Substitutions in a minibinder against a PqqD family chaperone

The target was the lasso peptide biosynthesis PqqD family chaperone from Oscillatoriales.

Target sequence: MITQQSVVTIAPDRLASELEGEMVVLDLKSGAYYGLNEVGTDIWKAIEEPKSVSEVIEIVVTKYDVEKEQCKQDTIALLQELEATGLIEVKDAAMA

Starting binder sequence: PAPIYVFSREDIEIIADEDVSDEEKEELVRSRAKDRDISDERAYRIMMLAIKIYKEEERLEKSQ

Predicted starting complex, target first:
């Protein structure tokens, strides 16, 4: 369950490489290769150190000059896809 | 257009294999681009990056 207070970080055991604003990530456990578009690449690079979802949203809003509420929804959807594929780990503030 | 694409390891191994002809590699890239509804150029770029990662993975395995 991802919220703006959630903290996201890159999952272990992956390799990534970037060219011209796009990125490919290998999940060493599954052996699957994932391609990221420009926005996904920026997000991936941003969370190489753990960051809250609100911090990630601000990075994207600043770079792409888009309406903040739409950017928030799109960023959360992308992070949900990354979590579902196992490429990131998510910590919710509600976890004890 | 989806922000995340999945490519199999087997496809990347074929493209990285020096014994596979350039024509065979181009056909594979084109086929996978159609499967994912992306341009041939984008699929090619993604697979070039995947080959770089594949070679890095091989290097790490050999360093064991």
């Amino acid at each position: 369950m991802i919220t703006q207070q959630s903290v996201v970080t890159i999952a272990p055991d992956r390799l990534a490489s970037e060219l011209e604003g796009e990125m490919v990530v290998l999940d060493l456990k599954s052996g699957a290769y994932y391609g990221l578009n420009e926005v996904g690449t920026d997000i991936w690079k941003a969370i190489e150190e753990p960051k809250s979802v609100s911090e990630v949203i601000e990075i994207v809003v600043t770079k792409y000059d888009v309406e903040k509420e739409q950017c928030k929804q799109d960023t959360i959807a992308l992070l949900q896809e990354l979590e579902a594929t196992g490429l990131i780990e998510v910590k919710d503030a509600a976890m004890a | 257009p989806a922000p995340i694409y999945v490519f199999s390891r087997e496809d990347i191994e074929i493209i990285a294999d020096e014994d596979v002809s350039d024509e065979e590699k181009e056909e594979l890239v084109r086929s996978r681009a159609k499967d994912r509804d992306i341009s041939d150029e984008r699929a090619y770029r993604i697979m070039m990056l995947a080959i770089k990662i594949y070679k890095e993975e091989e290097r790490l395995e050999k360093s064991q």

All structures and binding effects described here are computed predictions, not experimental measurements.

In trial 1, predicted binding by the Y5R+L49F variant resembled that of the parent, the best design so far, which was kept. Binder Y5, on the strand, had formed a backbone hydrogen bond with target G35, while L49, on helix 3, had packed against target S17, E18, L19, M23 and V24. The variant could not be placed reliably, so the fate of these contacts was unknown.

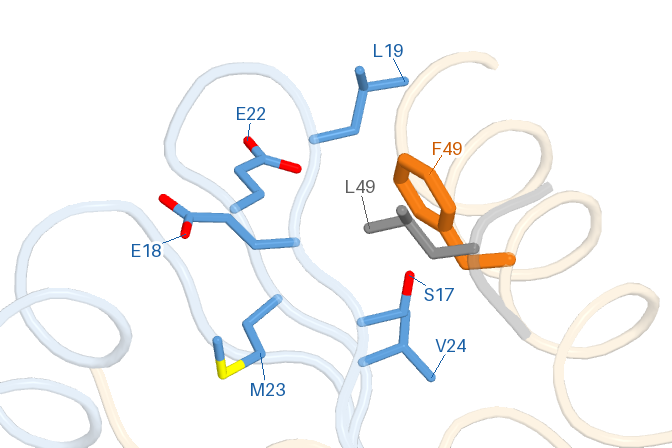
L49F beside target S17, E18, L19 and E22 to V24, with the old side chain gray, the new one orange and target residues blue. These views use one predicted model apiece and draw its polar contacts as dashes; the description keeps to bonds found in a majority of the models.

For Y5F+R9P+I53L in trial 2, the bottom line was essentially unchanged predicted binding, and the parent stayed. Besides removing the Y5 hydroxyl, the substitutions altered binder R9, which had rested on target Y33, and I53, which had lain against target L15 to S17, V24, L26 and Y33. The modelled complex was too uncertain to interpret.

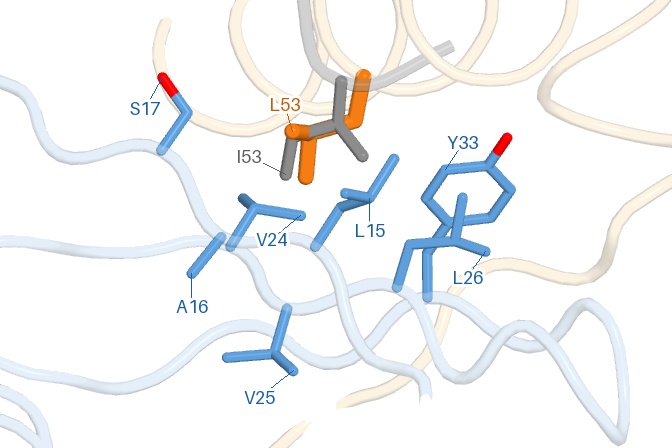
I53L with target L15 to S17, V24 to L26 and Y33.

Put simply, F7Y+L49M+L60Y in trial 3 was predicted to hold the target about as tightly as the parent, and was not adopted. Binder Y7 kept the backbone hydrogen bond to target Y33, and flexible M49 preserved the leucine's contacts while adding target E22. Binder L60 had only grazed target L15, and Y60 found no lasting partner. The largely conserved contacts suited the neutral result.

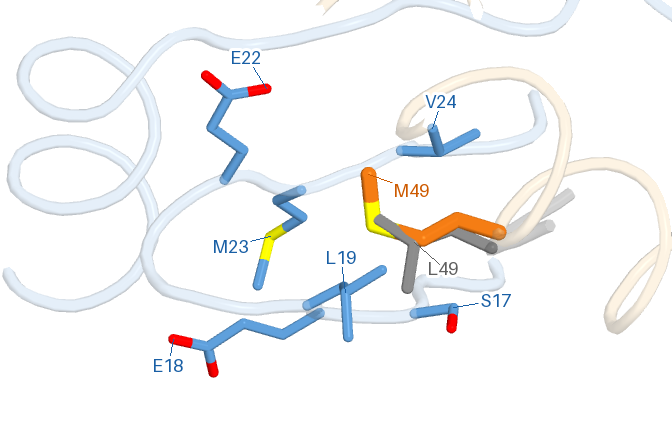
L49M with target S17 to L19 and E22 to V24.

In trial 4, R42K+I53F pushed predicted binding downward and was discarded. Binder R42 had formed a salt bridge with target E22, and I53 had occupied the largely nonpolar patch around target V24 and L26. A shorter cation or a bulky ring may have fitted less well, but no dependable model emerged to distinguish these possibilities.

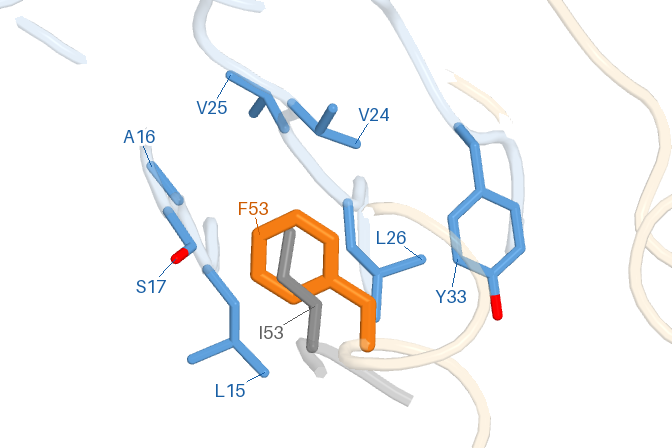
I53F with target L15 to S17, V24 to L26 and Y33.

Predicted binding by the I4V+I12L+L49R variant of trial 5 trailed that of the parent, which remained in place. Binder I4 had packed against target Y34, L78, E81 and L82, and I12 against target Y33. Valine offered less nonpolar surface, and arginine brought a charge to the site beside target L19 and V24. Either might have been costly, although the variant's placement was unresolved.

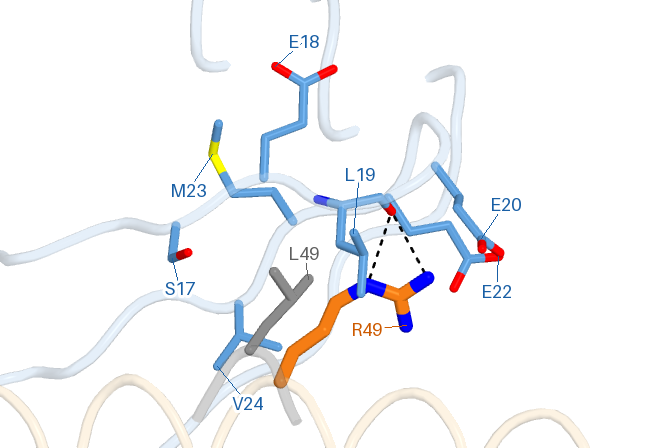
L49R with target S17 to E20 and E22 to V24.

The net result of V6A+S8T+L49N in trial 6 was little change in predicted binding, so the parent was retained. Binder A6 still touched target Y34, and position 8, previously marginal, had no stable contact. Binder N49 gave up packing on target E18 and M23 but hydrogen-bonded to S17 and to the backbones of S17 and E22. These polar bonds may have offset the lost packing.

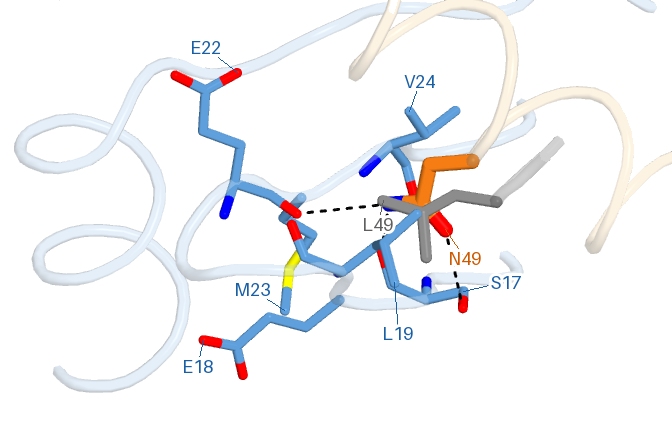
L49N with target S17 to L19 and E22 to V24.

In trial 7, I12L+E57R was predicted to make the binder hold the target less tightly, and was dropped. Binder I12 had contacted target Y33, and E57, on helix 3, had packed against target L26. The variant reshaped one side chain and reversed the charge of the other, but without a trustworthy model neither could be held responsible.

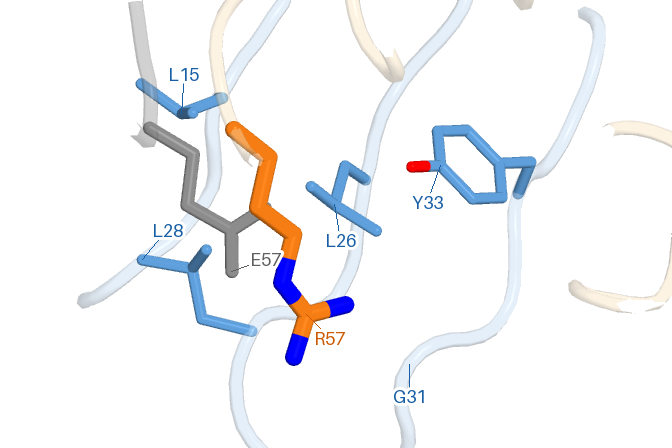
E57R with target L15, L26, L28, G31 and Y33.

I46T+A50K moved predicted binding downward in trial 8 and was not kept. Binder I46 and A50, both on helix 3, had met target V24 and Y33, respectively. Threonine added polarity and lysine added length and charge where nonpolar side chains had sat. This was a plausible mismatch, though the modelled arrangement was too doubtful to confirm it.

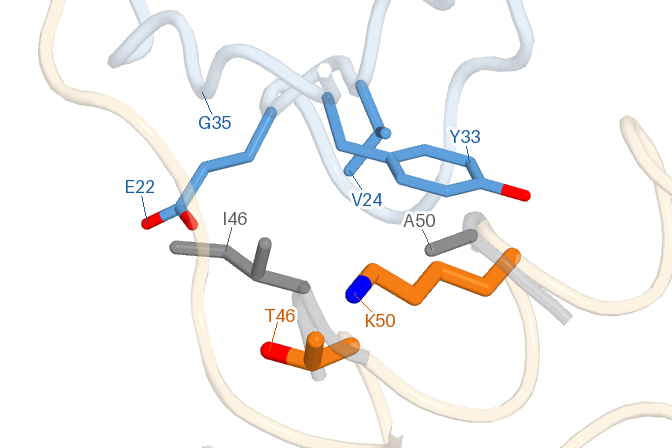
A50K and I46T with target E22, V24, Y33 and G35.

In trial 9, predicted binding by the I4M variant surpassed that of the parent, and it became the new parent. Binder M4 retained target Y34, E81 and L82 and exchanged L78 for L36, suggesting that a longer, unbranched side chain suited this mostly hydrophobic site. Elsewhere, binder F7 gained packing on target Y33, while R9 lost it, I46 left target V24, and R45 lost its salt bridge to target E22.

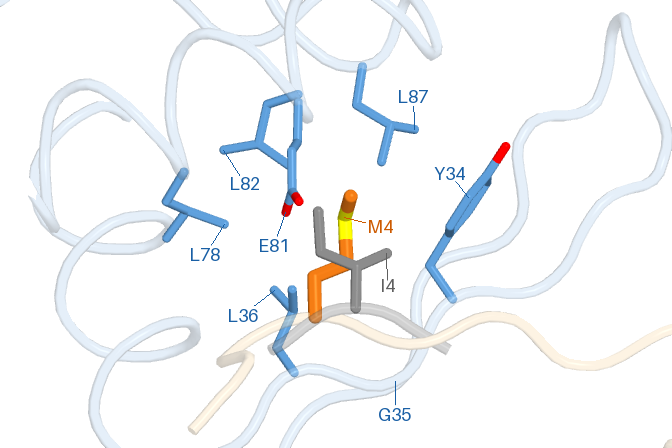
I4M with target Y34 to L36, L78, E81, L82 and L87.

The bottom line on A2H+Y5W+L49Y in trial 10 was much poorer predicted binding, and the I4M parent stood. Binder A2 had only brushed target N37, whereas Y5 had paired with target G35 and L49 had lain against target S17 to L19 and E22 to V24. All the replacements were larger, so crowding was conceivable, but no credible placement was obtained.

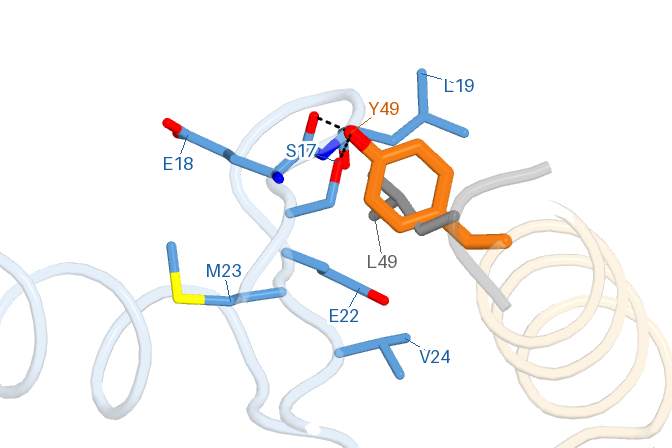
L49Y with target S17 to L19 and E22 to V24.

Put simply, R45K in trial 11 loosened the binder's predicted hold on the target, and it was not taken forward. Binder K45 kept the salt bridge with target E20 and the packing on L19, but no longer packed against E20. Binder F7 lost its packing on target Y33, while R9, R42 and I46 gained contacts. These mixed changes did not clearly explain the decline.

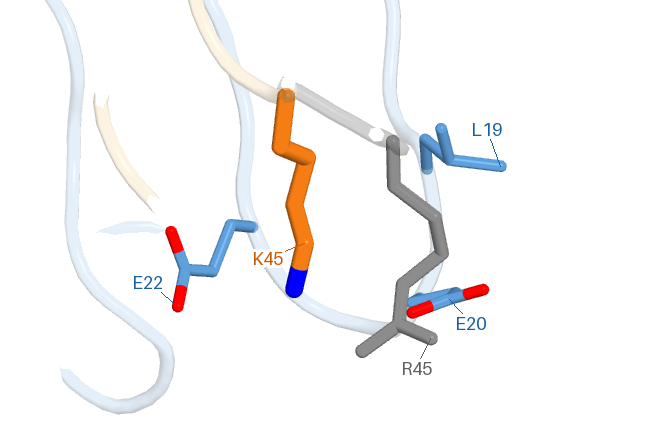
R45K with target L19, E20 and E22.

In trial 12, P3H+F7L+R45K pushed predicted binding upward, and the variant became the parent. Binder H3 kept the backbone pairing with target N37 and added packing and a further hydrogen bond there, using a backbone that, unlike proline's, could donate one. It left target L78, which binder A2 now contacted along with V39. Binder L7 extended its packing from target Y33 to V24 and Y34, and K45 shifted its salt bridge from target E20 to E22. Because R45K alone had been unfavorable, the gain probably depended on one or both of the other substitutions.

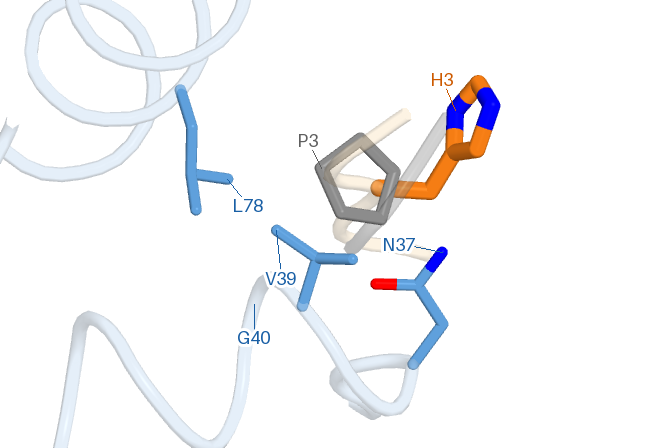
P3H with target N37, V39, G40 and L78.

Predicted binding by the P1S+I53L variant of trial 13 far surpassed that of the parent, which it replaced. Binder S1 kept the backbone hydrogen bond to target N37. Binder L53 retained target L15 to S17, V24 and L26 and traded Y33 for V25, while binder L49 gained target E22 and E57 gained target L28. Leucine may have seated helix 3 better, but its effect was not separated from that of P1S, and it had brought no gain in the different combination of trial 2.

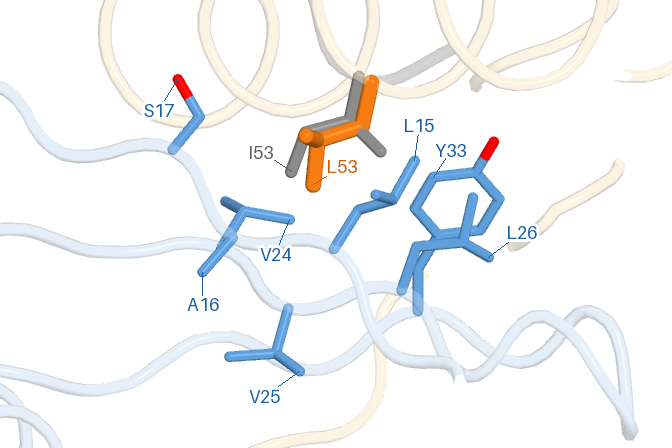
I53L with target L15 to S17, V24 to L26 and Y33.

For E57D in trial 14, the net result was far poorer predicted binding, and the parent was kept. Binder E57 had packed against target L26 and L28 and hydrogen-bonded to target Y33, whereas D57 retained only L26. With the charge unchanged, the loss pointed to reach: a side chain shorter by one methylene probably left its carboxylate near nonpolar surface without a partner.

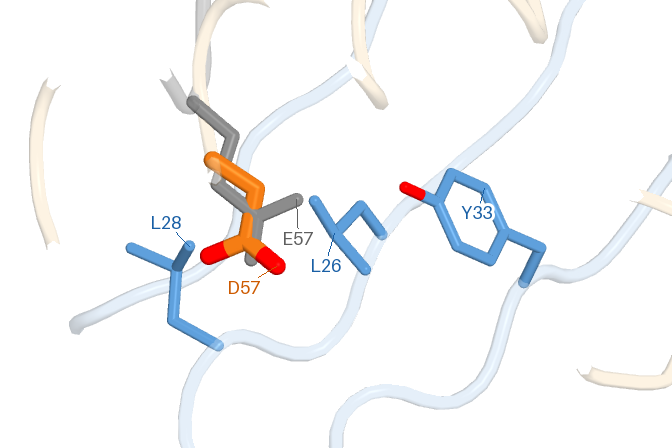
E57D with target L26, L28 and Y33.

In trial 15, V6E+I12A+S63L was predicted to make the binder hold the target much less tightly, and was rejected. Binder E6 and A12 still touched target Y34 and Y33, respectively, and position 63 remained out of steady contact. However, binder Y5 lost target L36, and L7 lost its packing on target V24 and Y34. The added charge or the smaller residue at 12 may have unsettled the strand, outweighing a new hydrogen bond from binder K52 to target S17.

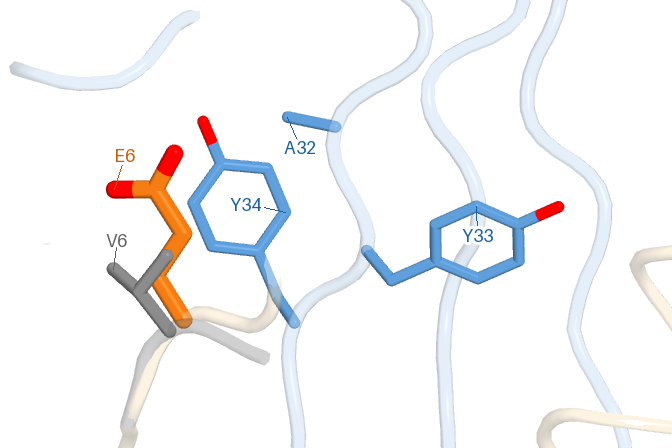
V6E with target A32, Y33 and Y34.

Y5F+I12A+E57A drove predicted binding downward in trial 16, leaving the parent unchanged. Binder F5 kept its pairing with target G35 but lost L36, A12 stayed on target Y33, and the binder's N-terminus shifted toward target E81. Binder A57 lost the hydrogen bond to target Y33 and only skimmed L26 and L28. This again suggested a role for glutamate, although A57 was not tested alone.

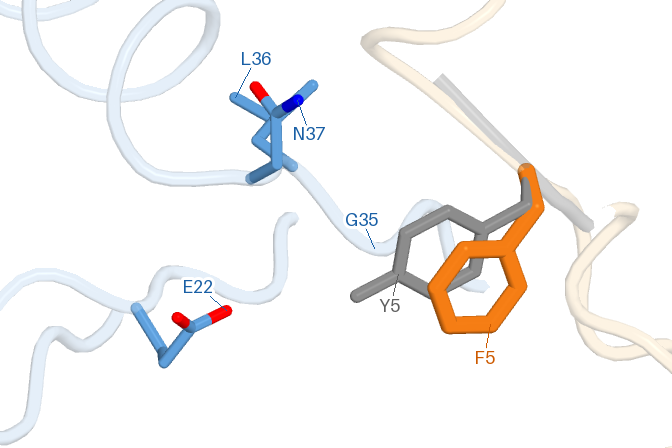
Y5F with target E22, G35, L36 and N37.

In trial 17, predicted binding by the H3Y+K45Y+L49N variant resembled that of the parent, so it was not adopted. Binder Y3 kept its pairing with target N37 and reached V39, G40, I43, D74 and L78, while binder A2 lost V39 and L78. Binder Y45 forfeited the salt bridge, at that stage made with target E20, and N49 again traded some packing for hydrogen bonds to target S17. Gains and losses may have cancelled.

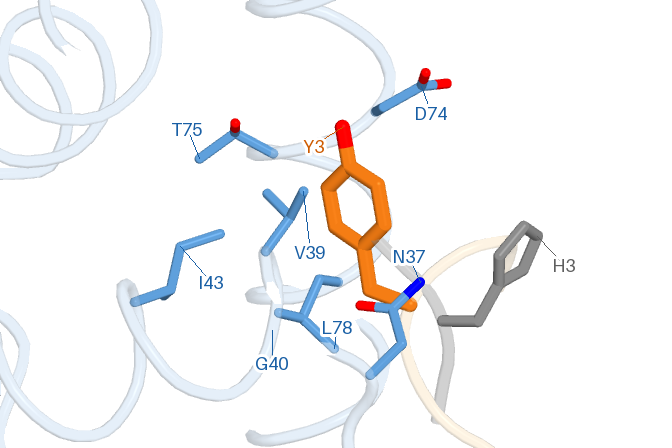
H3Y with target N37, V39, G40, I43, D74, T75 and L78.

The bottom line on H3S+L7I+K52Q in trial 18 was roughly unaffected predicted binding, and the parent stayed. Binder S3 kept the backbone bonds to target N37 and replaced packing there with a side-chain hydrogen bond. Binder I7 preserved the leucine's contacts and added target G35, and Q52 hydrogen-bonded to target S17, which lysine had scarcely reached. The additional contacts brought no evident benefit.

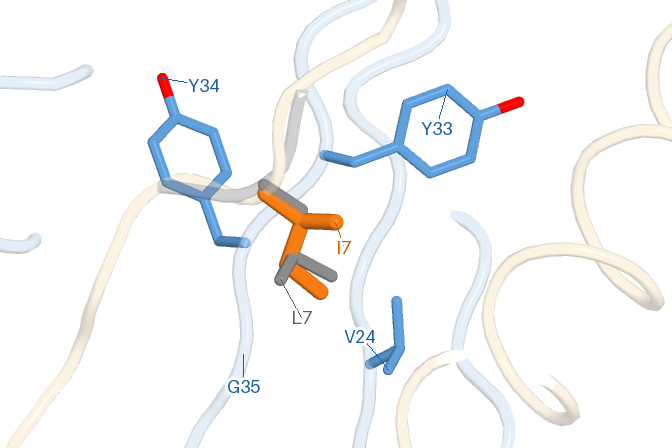
L7I with target V24 and Y33 to G35.

Put simply, L49Y+E56L in trial 19 greatly weakened the binder's predicted hold, and was discarded. Binder L56 packed against target L15, as glutamate had. Binder Y49, however, retained only target L19 from the leucine's broad footprint, and K45 lost its packing on target E22. Together with trial 10, this suggested that tyrosine fitted the site poorly, though it was never tested alone.

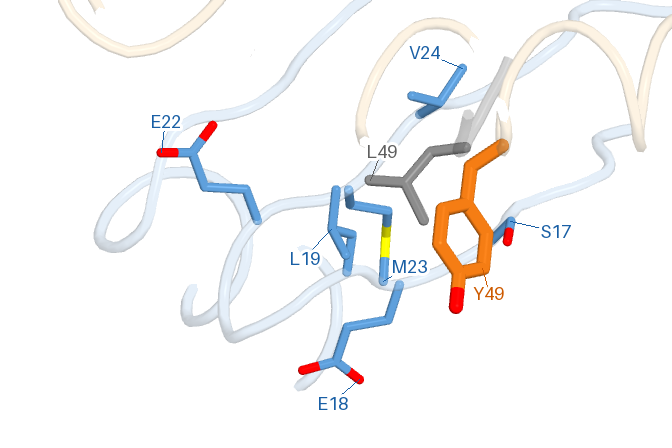
L49Y with target S17 to L19 and E22 to V24.

The best design overall came from trial 13 and carried P1S+P3H+I4M+F7L+R45K+I53L. Its predicted binding was far better than that of the starting design, and its interface was modelled with confidence.

Final binder sequence: SAHMYVLSREDIEIIADEDVSDEEKEELVRSRAKDRDISDERAYKIMMLAIKLYKEEERLEKSQ

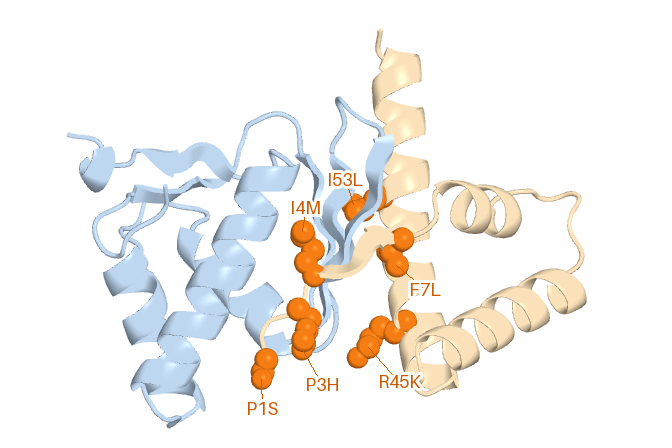
The whole final complex, with the target pale blue, the binder pale orange and side chains that differ from the start shown as orange spheres.

Overall, the predictions favored a binder that paired its backbone at positions 3, 5 and 7 with target N37, G35 and Y33. Along this segment, they favored methionine at binder position 4, against target Y34, L36, E81 and L82, and accepted leucine or isoleucine at 7, against target V24, Y33 and Y34. Position 3 accommodated histidine, serine or tyrosine in the combinations tried.

On binder helix 3, the predictions favored leucine at 53, over target L15 to S17 and V24 to L26, although it was adopted together with S1. Glutamate at 57, long enough to reach target L28 and Y33, had direct support from a single substitution. Position 49 suited leucine and tolerated methionine or hydrogen-bonding asparagine. Binder R42 and K45 supplied positive charge opposite target E22 and E20, though lysine at 45 was not beneficial by itself.

The predictions argued most clearly against shortening binder E57 to aspartate. With less certainty, because the substitutions came in combinations, they also disfavored alanine or arginine at 57, tyrosine or arginine at 49, phenylalanine at 53, glutamate at 6, polar or charged residues at 46 and 50, and replacement of I12.